# Substitutions in a minibinder for an Actinospica anti-sigma factor antagonist

The starting design is a 91-residue helical minibinder that rests its third and fourth helices against an anti-sigma factor antagonist from Actinospica. The structures and binding effects described here, however plausible, are computed predictions and not measurements.

Target sequence: MTPLEVQVDRDRPQAAVVTVRGEIDLTSAPRLREALIPAVEQGTTVLELSGVDFCDSSGLRVLVEAGHTARDGATSLRLAAVSPAVMQVLELVSAVEFFAMFPDVETALKD

Starting design: SEETREAHRETLEDFREVIREEGLDMEEEYDFLVDLFEGRIELTEEVMERLKGIVRELLLRELDEEIPDEKSARLLKNLLNSYMALREAAQ

The two are predicted to dock like this:
């Protein structure tokens, strides 16, 4: 079993950094949602995804909800270091253009 | 490997049941996966595009539902993992 690890770092006043490790699936997606949606509601959020080994429709739904939440609330969701597992799902549904993507957290924070 | 063969068997069983239960018109896609998993089809770009189409269709179907059932979620997970593994092998 590969439990999802989610960490939220608010040390920087300009943005929250949410770091995710493991598999995002039906069982674990609520854990991601509980951390990510409030962060995006509060302000600019960088989501670091390099450690995500698996993502399905459950994970994609959370990402899309977070993106819409940011746009509705005039905040920003920025994806950093998107893993192959996440990228493949975004490509399969033609959703890559919906997200602002960066090679790493530091680059995502500069914008 | 033995783990790979078991995952393929589970995937085929789940796919057949999802097709039956949901009334999907995907019997040709099922037969294609059988041939692919049993090694009867050469991994060409055309074959990979066809597999991609199957995975995409099931993924989009799951996205339209708020809560997919466990069987459908397991099917999609196995197919996404198989698709990624075969993409890597085709490179």
């Amino acid at each position: 079993m590969t439990p999802l690890e989610v960490q939220v770092d608010r040390d920087r006043p300009q943005a929250a950094v949410v770091t995710v490790r493991g598999e995002i699936d039906l069982t674990s997606a609520p854990r991601l949602r509980e951390a990510l949606i409030p962060a995006v509601e509060q302000g600019t959020t960088v989501l670091e995804l390099s450690g995500v080994d698996f993502c399905d429709s459950s994970g994609l739904r959370v990402l899309v909800e977070a993106g819409h939440t940011a746009r509705d609330g005039a905040t920003s969701l920025r994806l950093a270091a998107v893993s192959p597992a996440v990228m493949q799902v975004l490509e399969l549904v033609s959703a890559v253009e919906f997200f602002a993507m960066f090679p790493d957290v530091e680059t995502a924070l500069k914008d | 490997s033995e783990e790979t063969r078991e995952a393929h068997r589970e995937t085929l069983e789940d796919f057949r049941e999802v097709i039956r239960e949901e009334g999907l018109d995907m019997e040709e896609e099922y037969d294609f996966l059988v041939d692919l998993f049993e090694g009867r089809i050469e991994l060409t770009e055309e074959v990979m595009e066809r597999l991609k189409g199957i995975v995409r269709e099931l993924l989009l179907r799951e996205l339209d539902e708020e809560i997919p059932d466990e069987k459908s979620a397991r099917l999609l997970k196995n197919l996404l993992n198989s698709y990624m593994a075969l993409r890597e092998a085709a490179q």

On binder helix 3, K52, R56, L59, L60 and L63 cover a largely hydrophobic patch that includes target L60, V89, L92 and V93. The backbones of binder E62, L63 and E65 hydrogen-bond to target R61, and binder P68 lies against target L26. On helix 4, K77 forms salt bridges with target E23 and D25 and joins L80 and N81 around target F54, while binder M84 meets target P84, A85 and Q88.

Substitutions are numbered along the binder. Each mutant is built on and compared with the reference, the best design up to that point, initially the starting design.

## 1. L63A

The L63A mutant is predicted to bind far less strongly than the reference. L63, at the end of helix 3, sits against target L60, and the mutant cannot be placed on the target with confidence. Alanine could keep the backbone hydrogen bond to target R61, so the missing hydrophobic bulk is the likelier cause.

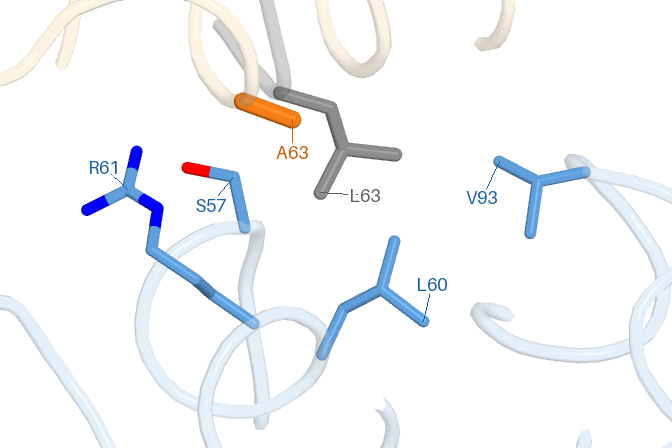
L63A beside target S57, L60, R61 and V93, with the old side chain in gray, the new one in orange and target residues in blue. The close-ups each come from a single predicted structure, whose polar contacts are dashed; the discussion ignores those that don't recur across predictions.

## 2. L80E

With L80E, the binder is predicted to bind less avidly. L80 on helix 4 lies against target F54, D56 and V89, and its backbone hydrogen-bonds to target Q88. No reliable pose emerges for the mutant, but a carboxylate would be poorly suited to nonpolar neighbors and the acidic D56.

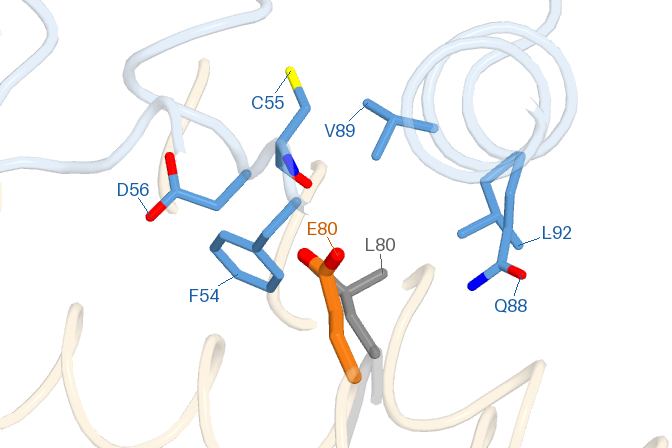
L80E with target F54, D56, Q88, V89 and L92.

## 3. L80M

L80M hurts predicted binding and leaves the pose uncertain. Methionine is hydrophobic, but longer and more flexible than leucine. The site between target F54 and V89 therefore appears to select for shape as well as nonpolar character.

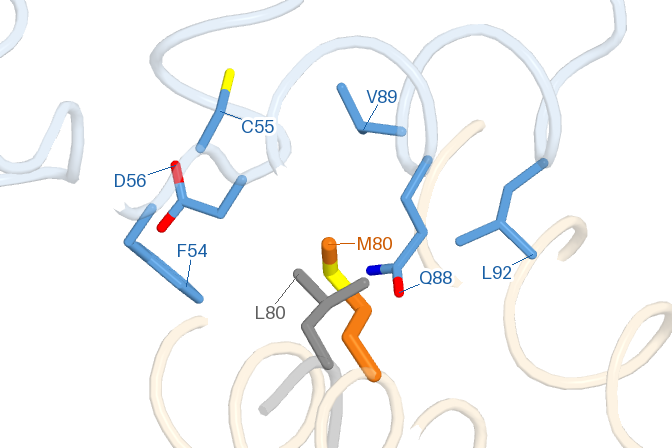
L80M with target F54, D56, Q88, V89 and L92.

## 4. L63Q

If the binder takes on L63Q, its engagement with the target is expected to be impaired. The mutant has no dependable pose. Glutamine offers more bulk than alanine but would bring a polar amide to target L60, which suggests that this position needs a nonpolar side chain.

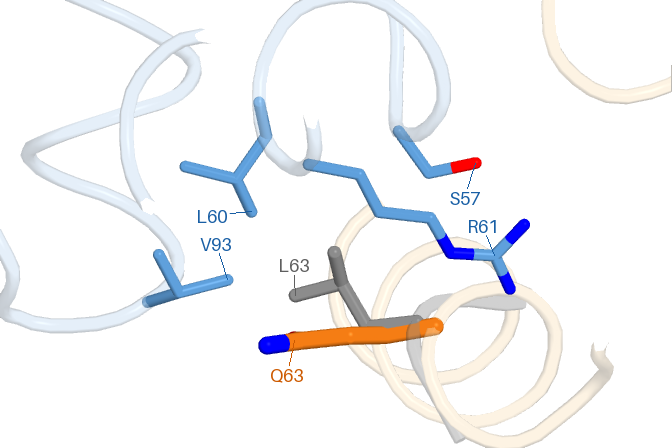
L63Q with target S57, L60, R61 and V93.

## 5. L76I

L76I is predicted to impair binding severely. L76 on helix 4 only grazes target D56 and S57, so its contacts do not explain the failure to find a convincing pose. Isoleucine branches close to the backbone and may disturb the helix or its packing within the binder.

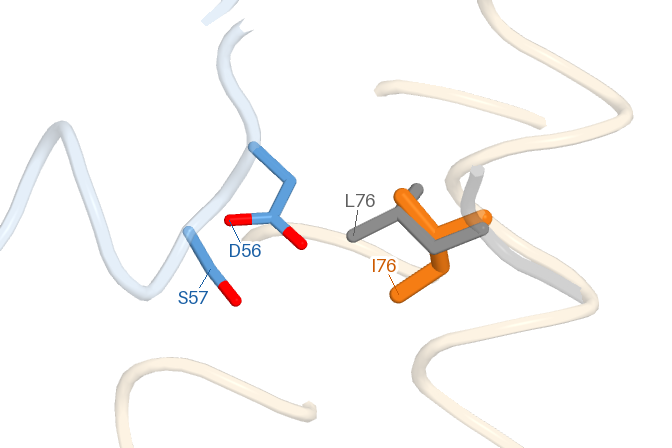
L76I, laid onto the earlier design's pose, with target D56 and S57.

## 6. E65D+K77F

The E65D+K77F mutant is predicted to bind far less strongly, and its placement is unresolved. Phenylalanine cannot form the salt bridges that K77 makes with target E23 and D25. Aspartate shortens loop residue 65, whose backbone hydrogen-bonds to target R61. The lost charge is a plausible cause, but the effects cannot be separated.

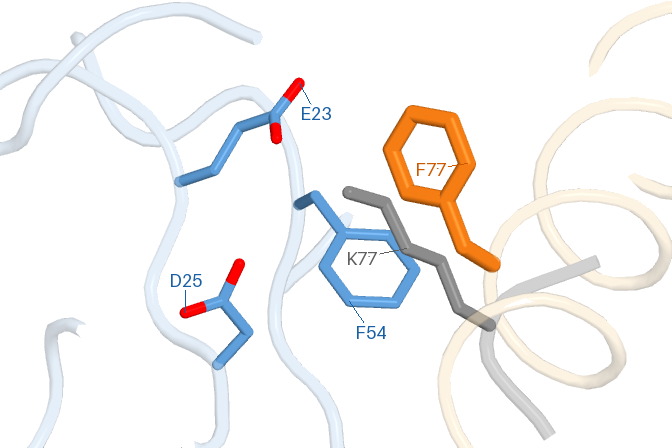
K77F with target E23, D25 and F54.

## 7. E66F+L80M

With E66F+L80M, the binder is expected to bind much less avidly. No trustworthy pose is obtained. E66F puts an aromatic ring on a loop position that only brushes target R61. Since L80M alone causes a smaller predicted loss, E66F seems to add a penalty, at least in this pairing.

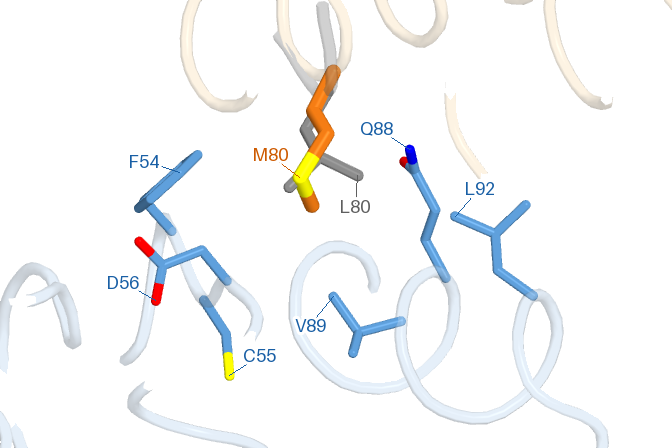
L80M, from the double mutant, with target F54, D56, Q88 and V89.

## 8. R56E

R56E greatly reduces predicted binding. R56 on helix 3 rests against target L92, and the mutant has no well-defined pose. Glutamate offers a shorter aliphatic stem for that contact, and its reversed charge may be unfavorable near target E91.

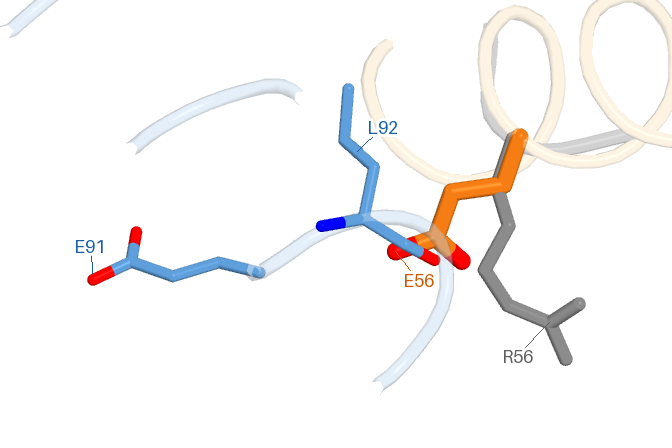
R56E, laid onto the earlier design's pose, with target E91 and L92.

## 9. K77R

If the binder takes on K77R, its engagement is expected to be greatly enhanced. Arginine keeps the salt bridges with target E23 and D25 and the contact with target F54. Its broad, flat guanidinium group may span the acidic pair better than the lysine amine does. Farther along helix 4, binder R87 gains a salt bridge with target E91. K77R is carried forward as the reference.

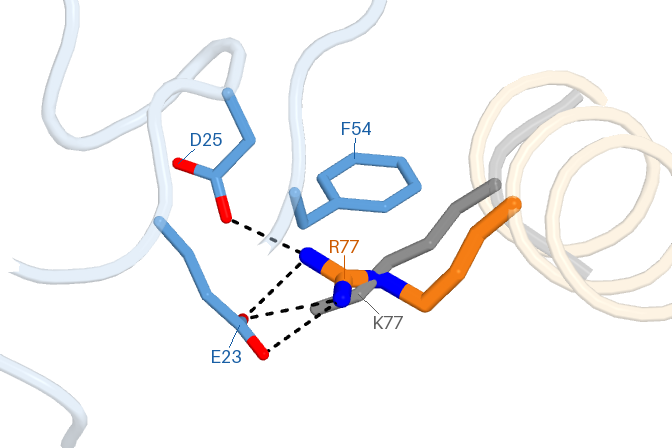
K77R with target E23, D25 and F54.

## 10. L60F+M84V

L60F+M84V sharply weakens modelled binding. Binder F60 still meets target V93, as the leucine did. V84, however, retains only a glancing contact with target Q88, where methionine covered target P84, A85 and Q88. The hydrogen bond from the L80 backbone to target Q88 and the salt bridge from R87 to target E91 also disappear. These losses suggest that valine is too short, although neither substitution is tested alone.

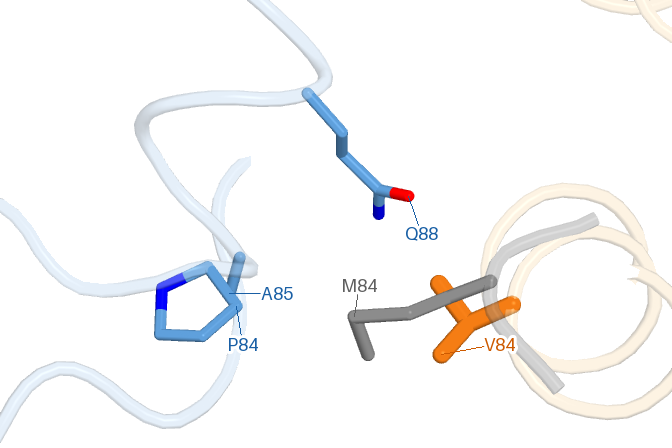
M84V with target P84, A85 and Q88.

## 11. E62Q

The E62Q mutant is predicted to bind about as strongly as the reference. Like glutamate, Q62 on helix 3 touches and hydrogen-bonds to target S57, and its backbone bonds to target R61, so the charge appears dispensable. Binder D69 gains contact with target L26 and a salt bridge with target R61, and binder Y83 reaches target L92, while the L63 backbone loses its bond to R61. The reference is unchanged.

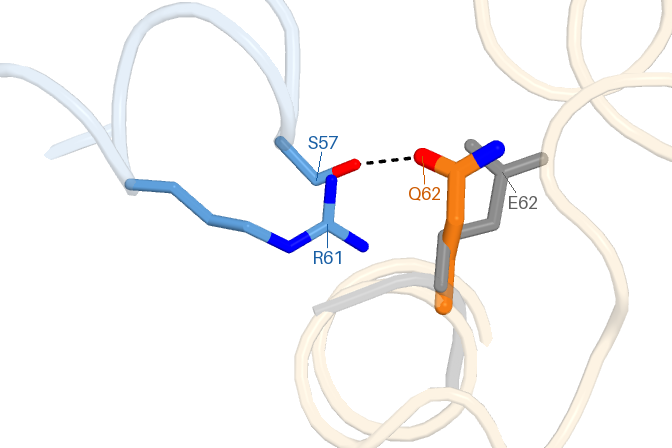
E62Q with target S57 and R61.

## 12. L76I

With L76I, now on the K77R background, the binder is predicted to bind far less avidly. I76 still skims target D56 but no longer S57. So small a contact change does not account for the result, and the repeated penalty is consistent with poor tolerance of isoleucine's branching here.

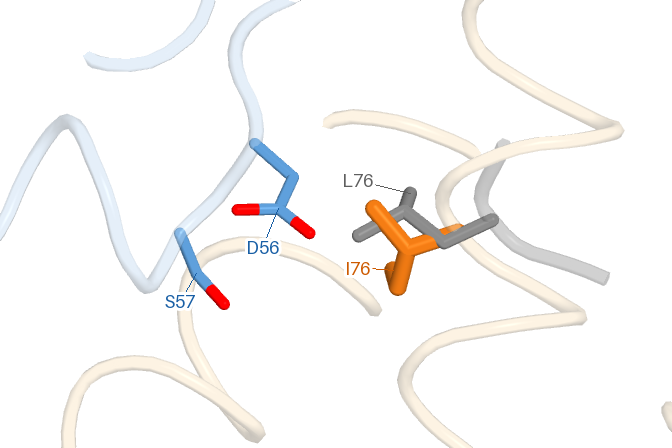
L76I with target D56 and S57.

## 13. E62Q+L76M

E62Q+L76M helps predicted binding. Q62 keeps its interactions with target S57 and R61, whereas M76 has no persistent target contact. Binder D69 and E70 settle against target L26, D69 pairs with target R61, and the L63 backbone bond to R61 is lost.

Because E62Q alone is neutral, the gain points to L76M, by itself or together with Q62. The contacts offer no direct explanation, though an unbranched methionine may let helix 4 seat better. Both substitutions join K77R in the new reference.

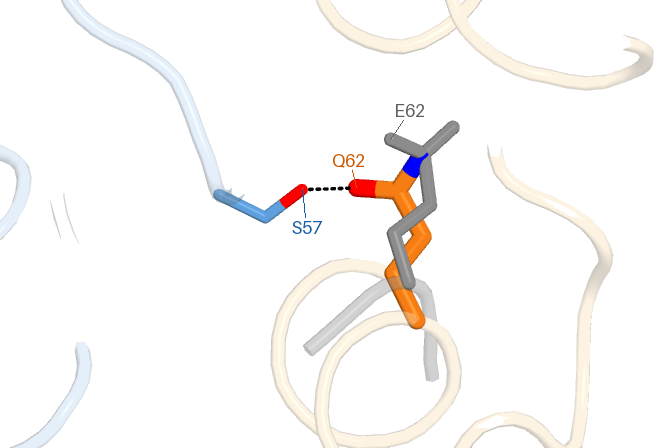
E62Q, from the double mutant, with target S57.

## 14. T11A+L63A

If the binder takes on T11A+L63A, its engagement is expected to be impaired. Position 11 on helix 1 makes no lasting target contact with either side chain. L63 now lies against target S57, L60 and R61, which alanine only just reaches. The E65 backbone regains its bond to target R61, but D69 and E70 leave target L26, and the D69 salt bridge breaks. Given its earlier effect alone, L63A is the probable cause.

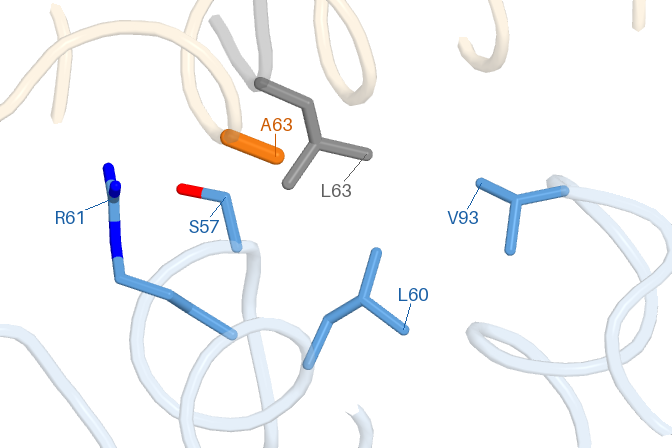
L63A with target S57, L60, R61 and V93.

## 15. Q62E+R77K

Q62E+R77K impairs computed binding. Position 62 keeps its contacts, while K77 retains target E23 and F54 but loses the salt bridge with target D25. The earlier single substitutions suggest that giving up arginine is responsible.

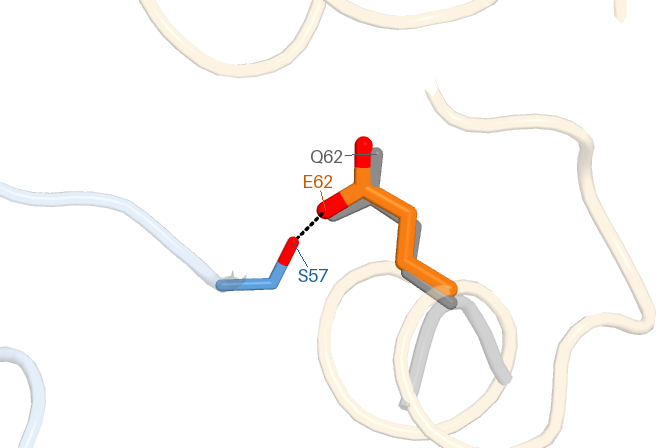
Q62E with target S57.

## 16. K52R+L80Y

The K52R+L80Y mutant is predicted to bind far less strongly than the reference. R52 on helix 3 turns a marginal contact with target L92 into a closer one and hydrogen-bonds to the backbone of target E91. Y80 hydrogen-bonds to target Q88 and lies against Q88 and L92, abandoning target F54, D56 and V89. Binder L63 also loses contact with target S57. Tyrosine may be too large for the leucine site, in keeping with the other losses at position 80, but K52R could contribute.

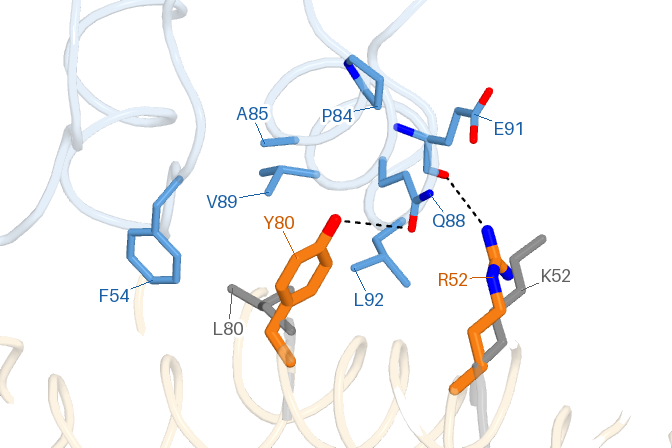
K52R+L80Y with target F54, Q88, V89, E91 and L92.

## 17. D69Q

With D69Q, the binder is expected to bind much as before. Q69, at the start of helix 4, stays against target L26 and trades the salt bridge with target R61 for hydrogen bonds to target S57 and S58. The L63 backbone recovers its bond to R61. These changes appear to balance, and the reference is retained.

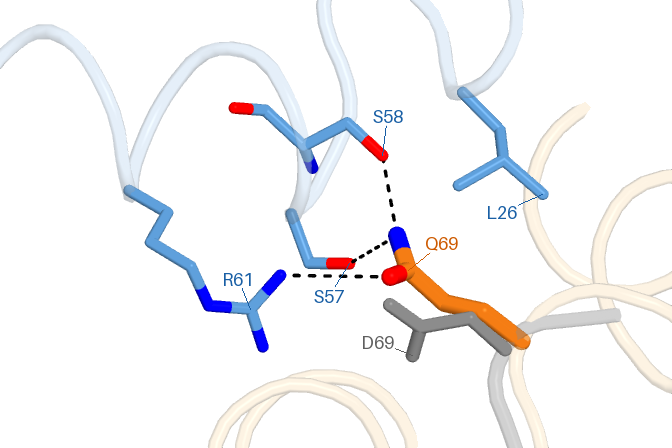
D69Q with target L26, S57, S58 and R61.

## Final design and interface preferences

The best design overall carries E62Q+L76M+K77R. It is predicted to bind far more strongly than the starting design, with a confidently modelled interface.

Final design: SEETREAHRETLEDFREVIREEGLDMEEEYDFLVDLFEGRIELTEEVMERLKGIVRELLLRQLDEEIPDEKSARLMRNLLNSYMALREAAQ

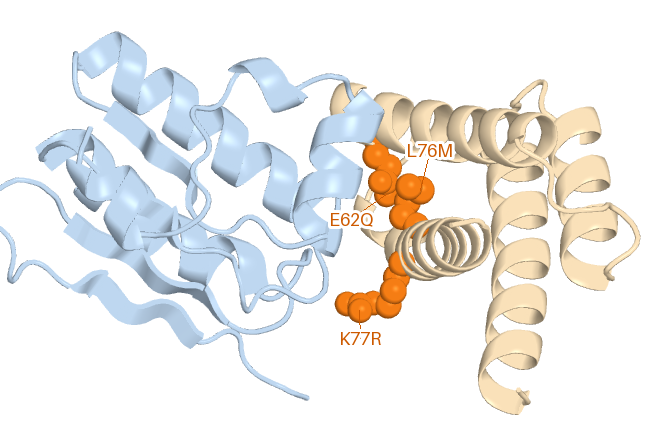
The final complex, with the target in pale blue, the binder in pale orange and side chains that differ from the start as orange spheres.

The predictions favor close hydrophobic packing flanked by complementary charges. On helix 3, V55, R56, L59 and L60 cover target L92 and V93, with R56 also hydrogen-bonding to the L92 backbone. Leucine is preferred at binder position 63, against target S57, L60 and R61. On helix 4, leucine is preferred at position 80, against target F54, D56 and V89. Beyond it, Y83 meets target Q88 and L92, and the long M84 side chain appears well suited to target P84, A85 and Q88.

Arginine at position 77, facing target E23 and D25, gives the clearest predicted gain, and binder R87 complements target E91. Positions 62 and 69 accept either an acid or glutamine. Position 76 favors methionine, at least alongside Q62, despite making no sustained target contact.

The predictions disfavor small or polar residues at 63, glutamate or methionine at 80, glutamate at 56 and isoleucine at 76. Phenylalanine at 60, 66 or 77, tyrosine at 80 and valine at 84 also warrant caution, although each is seen only alongside another substitution.